# Design review: an antibody Fv against Diaphorina citri Protein D2-like

The target was Protein D2-like from Diaphorina citri, possibly a single domain of it.

Target sequence (residues cited without a prefix): MPDMYYTSMMIAPDIPTFENSSMRYYLHSLTINILGKDKDKTGEDLVEYMGPAPHAGTGDHRYIWLVFKQPAFLKDVKEPRIKKDSTKGRAQYKWWLFMRHHNLSKPEAATFFYSVHDDHAKAHHEKILKLENDAIFS

Starting Fv (heavy chain H: and light chain L:, each numbered sequentially): VH: QVQLKQSGPGLVQPSQSLSITCTVSGFSLTSADIHWVRQSPGKGLEWLGVISSRGRIVYNTPFTSRLSINKDNSKSQVFFKMNSLQSNDTAIYYCARILIVELDPIDYWGQGTLVTVSA VL: DILLTQSPVILSVSPGERVSFSCRASQSIDGILHWYQQRTNGSPRLLIKYAFELNDGIPSRFSGSGSGTDFTLSINSVESEDIADYYCQQSRFFPRTFGAGTKLELK

Computed backbone of the complex, before any changes:
């Protein structure tokens, strides 16, 4: 529907692992007000994309992309913005409450992929741990 | 058309093992999670465990010591085994599908396998 | 584990009547509650997902409402094919759990 607005998000349920998912969901991306007819990147990033970086020894991790049709342009959205290098607010994210608050029903589209630990994930985790330690001690 | 068809024995002697095969059609086991649920007079509907599209497994805590789930993606089959059955394990056992999001309900159920454990 | 308490145990109604099924959770489950219908000798059938979303192919006489801890399934005009057991189920917290059910029967 080219004249509709869409919300896109990426979430990871297998945190810390599939077997122990006590920290689900991790919010990797949230973009609102995406124009369906515009093939160029559009919309407002509420949560800037943070790529997959699963921890060593935790196995495969799912990353789920969800796309929702919006009932209208979302104005004056009060949710906190999260920058690409910030972890604050990403863990245990209650994405279904965001959907309900903004009248986003069932996903228009959903897909997923898997990722496993590699050297990129190791460097990313070291950066994230440093940021989280700063938050804890502040 | 999505289907989950179950086979396996109906009558089991105490302390024996239960084996049920769930054969799926209309979707690939690599794209969905298969859950197991039983329905008994004493405890009603109980969730037993799940095998993920990637073969990862989680059991409900009371069953971890005697439940084994695995699958063969190429045959579209999921295998359920429970050891050391007692009379209170008498129930209808179901395999069931949840597609992508773990918070979703079960969208398709197998026909059920009635398992009776004789006293 | 989250306890789901369904009431009443049995509902006796005449065709055409409106009926409501209650499900109460032992703590807030954020509306992550689903409803199933089970006819005699049948498997459960999904009716309502996420408290209020009607599953594909389910008649519009069925509806759901509620949030937090208190949830309701309603049939606005009962038909004979609606005679069944009805179960609520939450998936917010591990392990997913079911209510004990409410039986709908004809007077």
């Amino acid at each position: 529907m080219p004249d509709m607005y869409y919300t896109s998000m990426m979430i990871a349920p297998d945190i810390p692992t599939f077997e122990n998912s006590s920290m689900r969901y991790y919010l990797h991306s949230l973009t609102i007000n995406i124009l369906g007819k515009d093939k160029d990147k559009t919309g407002e990033d509420l949560v800037e994309y943070m790529g997959p970086a699963p921890h060593a020894g935790t196995g495969d991790h799912r990353y789920i992309w969800l796309v929702f049709k919006q009932p209208a342009f979302l104005k004056d959205v009060k949710e906190p913005r999260i920058k690409k290098d910030s972890t604050k607010g990403r863990a245990q994210y209650k994405w279904w409450l965001f959907m309900r608050h903004h009248n986003l029903s069932k996903p228009e589209a959903a897909t997923f992929f898997y990722s496993v630990h590699d050297d990129h994930a190791k460097a990313h985790h070291e950066k994230i741990l440093k940021l989280e330690n700063d938050a804890i001690f502040s | 058309q999505v289907q989950l068809k179950q086979s396996g024995p109906g009558l089991v002697q105490p302390s024996q093992s239960l084996s049920i095969t769930c054969t799926v059609s209309g979707f690939s086991l690599t794209s969905a999670d298969i859950h197991w649920v039983r329905q008994s007079p004493g405890k009603g509907l109980e969730w037993l465990g799940v095998i993920s599209s990637r073969g990862r497994i989680v059991y409900n805590t009371p069953f971890t010591s005697r439940l084994s789930i695995n699958k063969d993606n190429s045959k579209s089959q999921v295998f359920f085994k429970m050891n050391s059955l007692q009379s209170n394990d008498t129930a209808i056992y179901y395999c069931a599908r949840i597609l992508i999001v773990e918070l979703d309900p079960i969208d398709y159920w197998g026909q059920g396998t009635l398992v009776t454990v004789s006293a | 584990d989250i306890l789901l308490t369904q009431s009443p145990v049995i509902l006796s109604v005449s065709p055409g009547e409106r009926v409501s099924f209650s499900c109460r959770a032992s703590q807030s489950i954020d509306g992550i509650l689903h409803w199933y219908q089970q006819r005699t000798n049948g498997s459960p059938r999904l009716l309502i997902k996420y408290a209020f979303e009607l599953n594909d192919g389910i008649p519009s006489r069925f509806s759901g409402s509620g949030s937090g801890t208190d949830f309701t399934l309603s049939i606005n005009s009962v038909e004979s094919e609606d005679i069944a057991d009805y179960y609520c189920q939450q998936s917010r917290f591990f392990p997913r759990t079911f209510g004990a059910g409410t039986k709908l029967e004809l007077k």

All structures and all gains or losses in binding were computed predictions, and none was checked by experiment.

## Trial 1: H:D33Y/H:L103F

H:D33Y/H:L103F left predicted affinity about level, so the starting design remained the running best. H:Y33 replaced the salt bridge to R62 with hydrogen bonds to R62 and Y114 and packing against F18 and R62. H:F103 kept the leucine's contacts with Y25 and W96 but lost W95. Gains and losses may have cancelled.

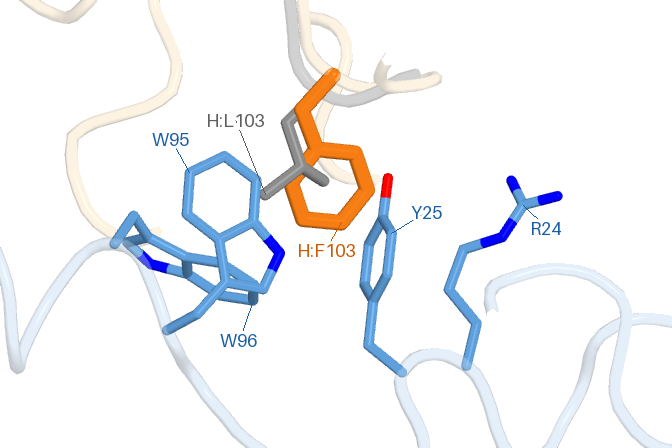
H:L103F beside R24, Y25, W95 and W96, with the old side chain gray, the new one orange and target residues blue. In every panel, a dashed line is a polar contact in that particular model; some don't hold up in repeat predictions, and the text doesn't count them.

## Trial 2: L:A51M

L:A51M made little difference to predicted binding and was not kept. The alanine had no consistent target contact, and the longer methionine only grazed R100, probably burying too little surface to matter.

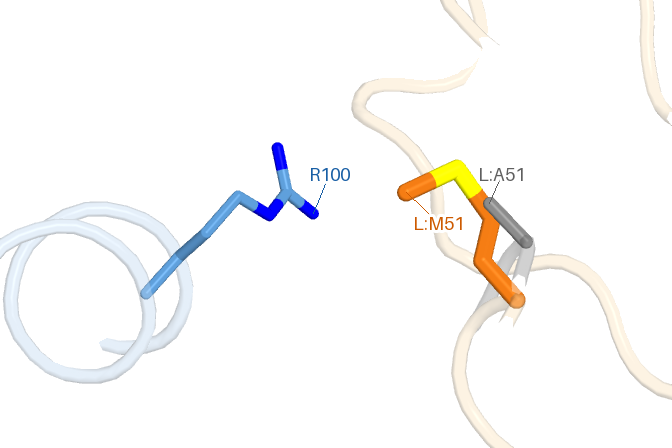
L:A51M near target R100.

## Trial 3: H:V101N/L:E53L

With H:V101N/L:E53L, predicted affinity fell sharply, and the pair was dropped. H:V101 had rested against W95, while L:E53 had only skimmed S105 and K106. The variant could not be placed reliably, so its contacts were unknown. A polar amide may have suited the hydrophobic surroundings of W95 poorly, but neither substitution was tested alone.

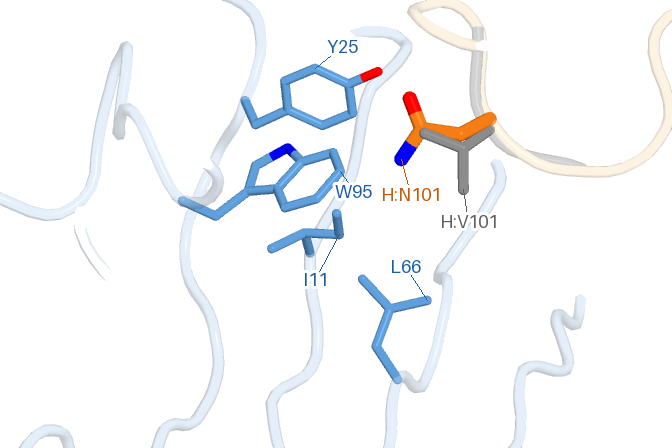
H:V101N overlaid on the earlier design's pose, with I11, Y25, L66 and W95.

## Trial 4: L:R92I/L:F94N

L:R92I/L:F94N improved the modelled interface and became the running best. L:R92 had lain against W96 with its positive charge close to K94. Isoleucine kept the W96 contact, and its backbone hydrogen-bonded to R24. L:N94 brushed S21 and R24, where phenylalanine had made no stable contact. Relief of charge repulsion was a plausible cause, although the two substitutions were not separated.

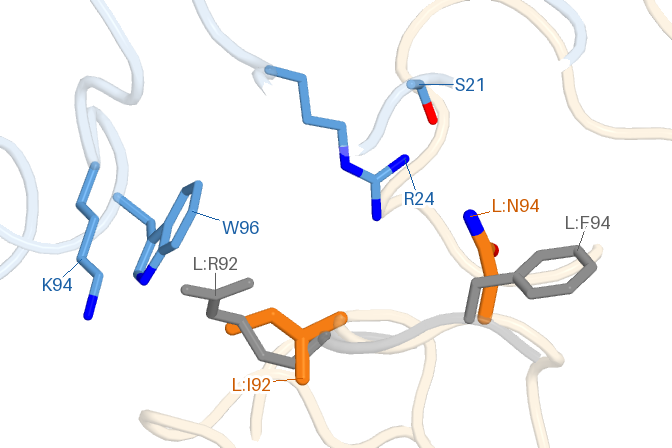
L:R92I/L:F94N with S21, R24, K94 and W96.

## Trial 5: L:I32Y

Predicted affinity rose greatly with L:I32Y, which was carried forward. In CDR-L1, isoleucine had contacted only W96. Tyrosine also reached R24 and Y25 and hydrogen-bonded to the R24 backbone, suggesting that the site suited a ring with a polar tip. The pose shifted too: H:V101 moved from W95 to I64 and A110, and H:I100 exchanged A110 for R62.

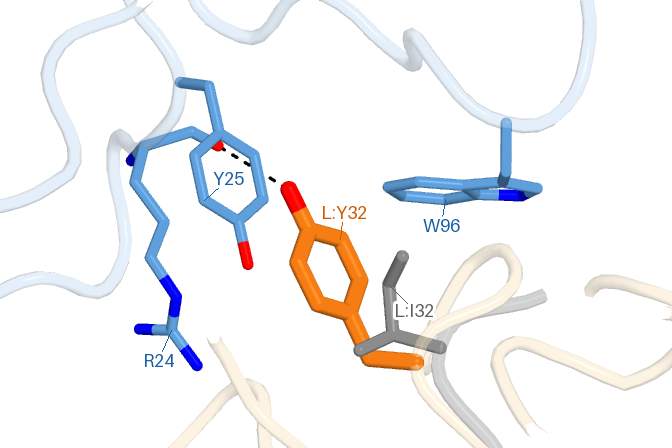
L:I32Y with R24, Y25 and W96, the old binder overlaid on the new pose.

## Trial 6: H:R56Y

H:R56Y was predicted to diminish binding and was rejected. The CDR-H2 arginine had formed a salt bridge with E19, hydrogen-bonded to the T58 and D60 backbones, and lain along F18 and G59. Tyrosine retained F18 and the D60 hydrogen bond but lost the rest. This loop apparently favored arginine's charge and multiple hydrogen-bond donors.

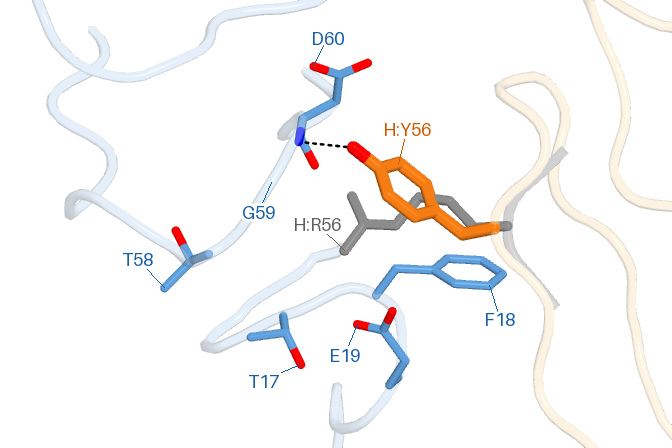
H:R56Y among T17, F18, E19, T58, G59 and D60.

## Trial 7: L:D30F/L:N94R

The L:D30F/L:N94R variant was expected to be a much weaker binder and was discarded. L:F30 gave up the K94 salt bridge for contact with W96 and R100. L:N94 had only grazed E19; arginine hydrogen-bonded to S21 and the F18 backbone but brought positive charge near R24 and R62. Hydrogen bonds from L:Y50 to Y25 and L:S91 to R24 also vanished. Either electrostatic change could have contributed.

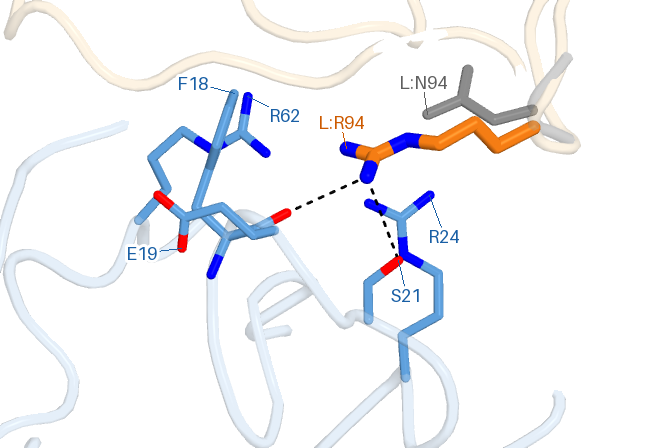
L:N94R with F18, E19, S21, R24 and R62, the old binder overlaid on the new pose.

## Trial 8: H:S53R/H:R56H

The modelled interface deteriorated severely with H:S53R/H:R56H, and the running best stood. No dependable pose emerged to explain it. The substitutions put at risk the H:S53 hydrogen bond to Y114 and the H:R56 links to E19, T58 and D60. Histidine, shorter and mostly neutral, was unlikely to reproduce those links, though its share of the loss was unknown.

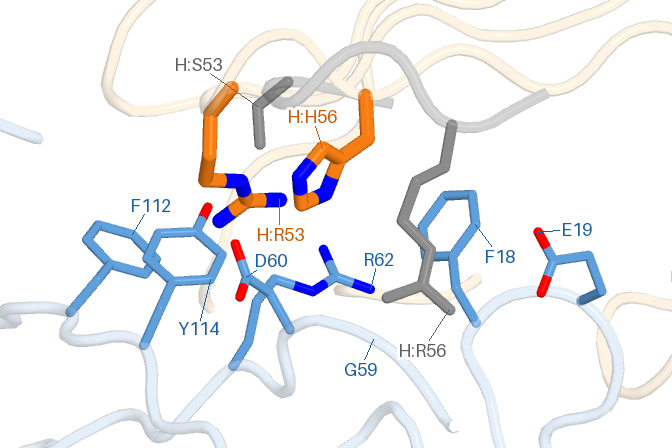
H:S53R/H:R56H with F18, E19, G59, D60, R62, F112 and Y114.

## Trial 9: H:V101I/L:Y50N

Predicted binding held roughly steady with H:V101I/L:Y50N, and neither was adopted. H:I101 kept A110 and T111 but lost I64 and F112. L:N50 kept W95 but lost W96 and the Y25 hydrogen bond. New packing of H:D104 against Y25 and L:I92 against R24 may have compensated.

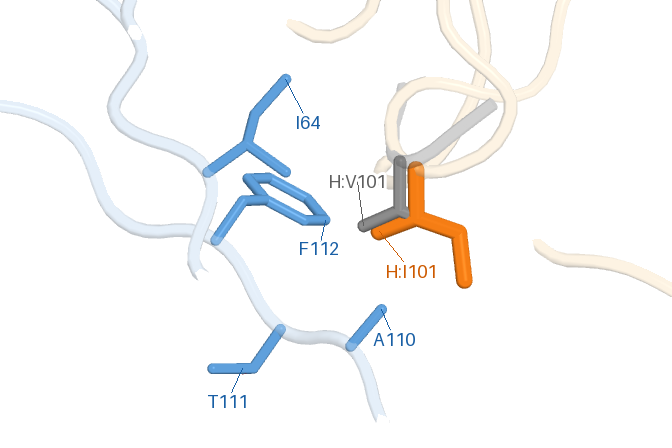
H:V101I beside I64, A110, T111 and F112.

## Trial 10: L:F52L/L:D56Q

L:F52L/L:D56Q produced no clear change in predicted affinity and was set aside. Like phenylalanine, L:L52 leaned on R100, and it added a backbone hydrogen bond there. L:Q56 lost the aspartate's salt bridge to K106. These CDR-L2 changes either offset each other or mattered little.

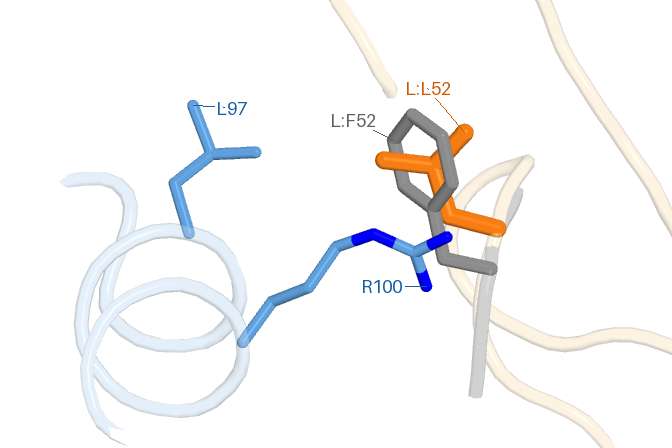
L:F52L near L97 and R100.

## Trial 11: L:G31W

Predicted affinity fell with L:G31W, so glycine stayed. It had scarcely reached W96, whereas tryptophan lay against K94, W96 and L97. However, the neighboring salt bridge between L:D30 and K94 was lost, suggesting that the added packing was worth less than the charge pair.

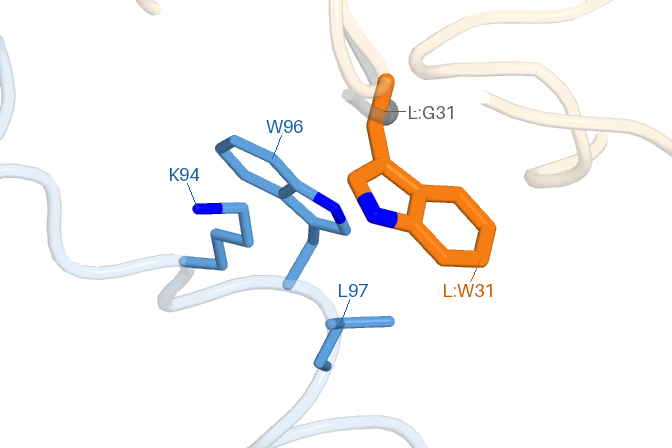
L:G31W with K94, W96 and L97.

## Trial 12: H:R54D/L:F93Q

H:R54D/L:F93Q was expected to give a weaker binder and was not retained. H:D54 still contacted Y114, but the salt bridge with D60 became a like-charge encounter, and nearby H:R56 lost its bonds to E19 and T58. L:Q93 lost the phenylalanine's contact with S22. Charge reversal was a reasonable suspect, but the light-chain substitution could also have contributed.

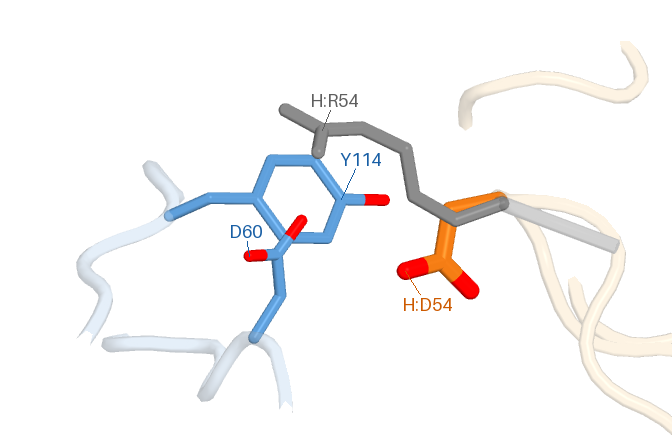
H:R54D beside D60 and Y114.

## Trial 13: L:Y32W

With L:Y32W the modelled interface deteriorated, and tyrosine was kept. Tryptophan preserved contact with R24, Y25 and W96 but not the hydrogen bond to the R24 backbone. Isoleucine had lacked that bond too, which pointed to the tyrosine hydroxyl as part of its advantage.

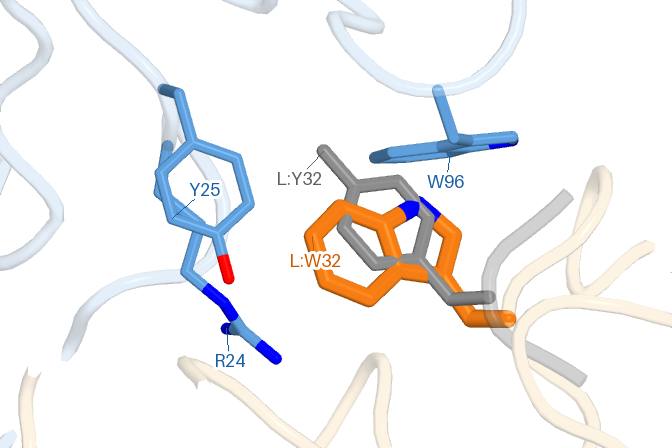
L:Y32W against R24, Y25 and W96.

## Trial 14: H:L103G/L:F52W

H:L103G/L:F52W was predicted to boost binding and became the running best. The CDR-H3 leucine had contacted I11, Y25, I64 and W95; glycine only skimmed Y25 and W95. H:D104 gained packing and a backbone hydrogen bond with Y25, while L:Y32 and L:Y50 lost their hold on that residue. H:S53 gained a hydrogen bond to R62, and L:W52 maintained the R100 contact. Glycine may have let the loop resettle, or the larger ring may have covered R100 better; the trial could not distinguish these.

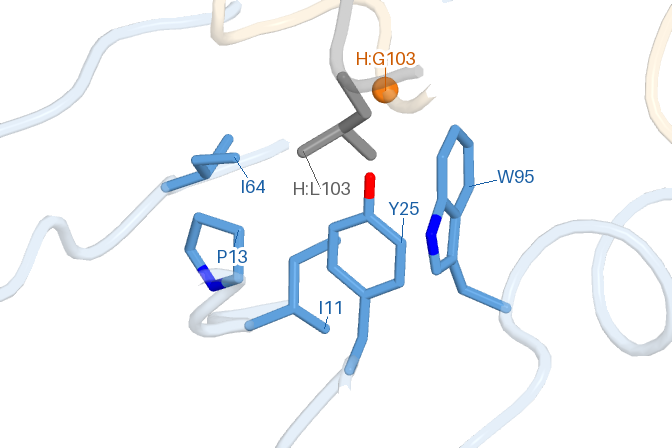
H:L103G with I11, P13, Y25, I64 and W95.

## Trial 15: H:S52G/H:I57T

H:S52G/H:I57T left predicted binding essentially unchanged and was not taken up. Removing the serine side chain loosened contact with F18, while H:T57, like isoleucine, only brushed F18 and E19. Neither original side chain appeared critical.

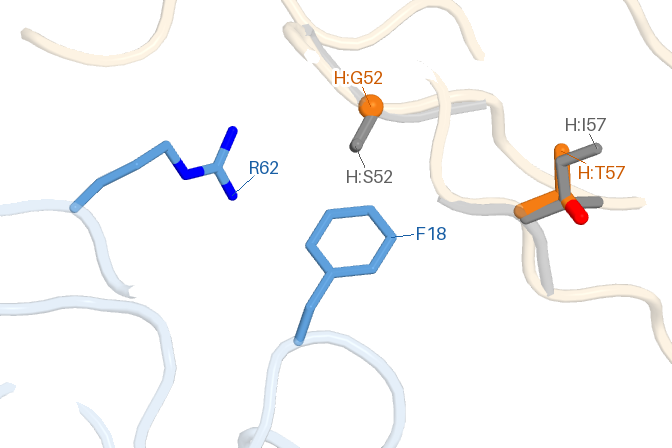
H:S52G/H:I57T near F18 and R62.

## The final design and what the predictions favored

The best design came from trial 14 and carried H:L103G/L:I32Y/L:F52W/L:R92I/L:F94N. It was expected to be a far stronger binder than the start, and its interface was modelled with confidence.

Final sequence: VH: QVQLKQSGPGLVQPSQSLSITCTVSGFSLTSADIHWVRQSPGKGLEWLGVISSRGRIVYNTPFTSRLSINKDNSKSQVFFKMNSLQSNDTAIYYCARILIVEGDPIDYWGQGTLVTVSA VL: DILLTQSPVILSVSPGERVSFSCRASQSIDGYLHWYQQRTNGSPRLLIKYAWELNDGIPSRFSGSGSGTDFTLSINSVESEDIADYYCQQSIFNPRTFGAGTKLELK

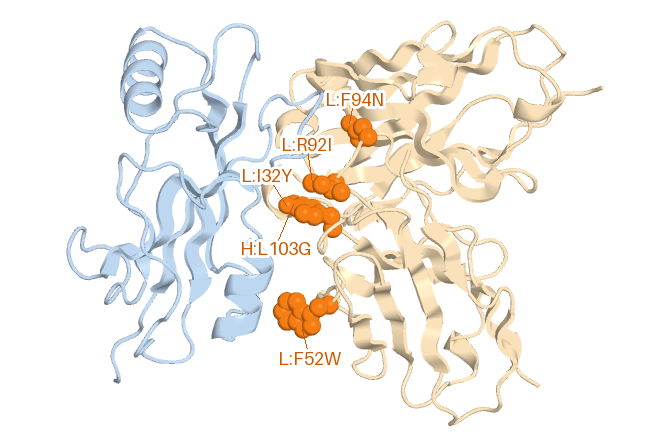
The final complex, with the target pale blue, the binder pale orange and side chains that differ from the start as orange spheres.

On the heavy chain, the predictions favored arginines at H:56 and H:54, facing E19 and D60, with the firmer evidence at H:56. Small polar H:S53 bonded to R62 and Y114, and H:D33 paired with R62, though tyrosine was tolerated at H:33 in a double substitution. Aliphatic H:I100 and H:V101 covered the strand surface around I64 and F112. Glycine at H:103, tested only alongside L:W52, accompanied closer engagement of Y25 by H:D104.

On the light chain, they favored tyrosine at L:32, the clearest single gain, spanning W96 and the R24 backbone. The best design also had an acid at L:30 for K94, a neutral hydrophobic residue at L:92 and an aromatic ring at L:52 against R100.

The predictions argued against trading the H:R56 or L:D30 salt bridges for aromatic bulk. Less directly, paired substitutions cautioned against a polar residue at H:101, negative charge beside D60, and added positive charge near R24, R62 or K94.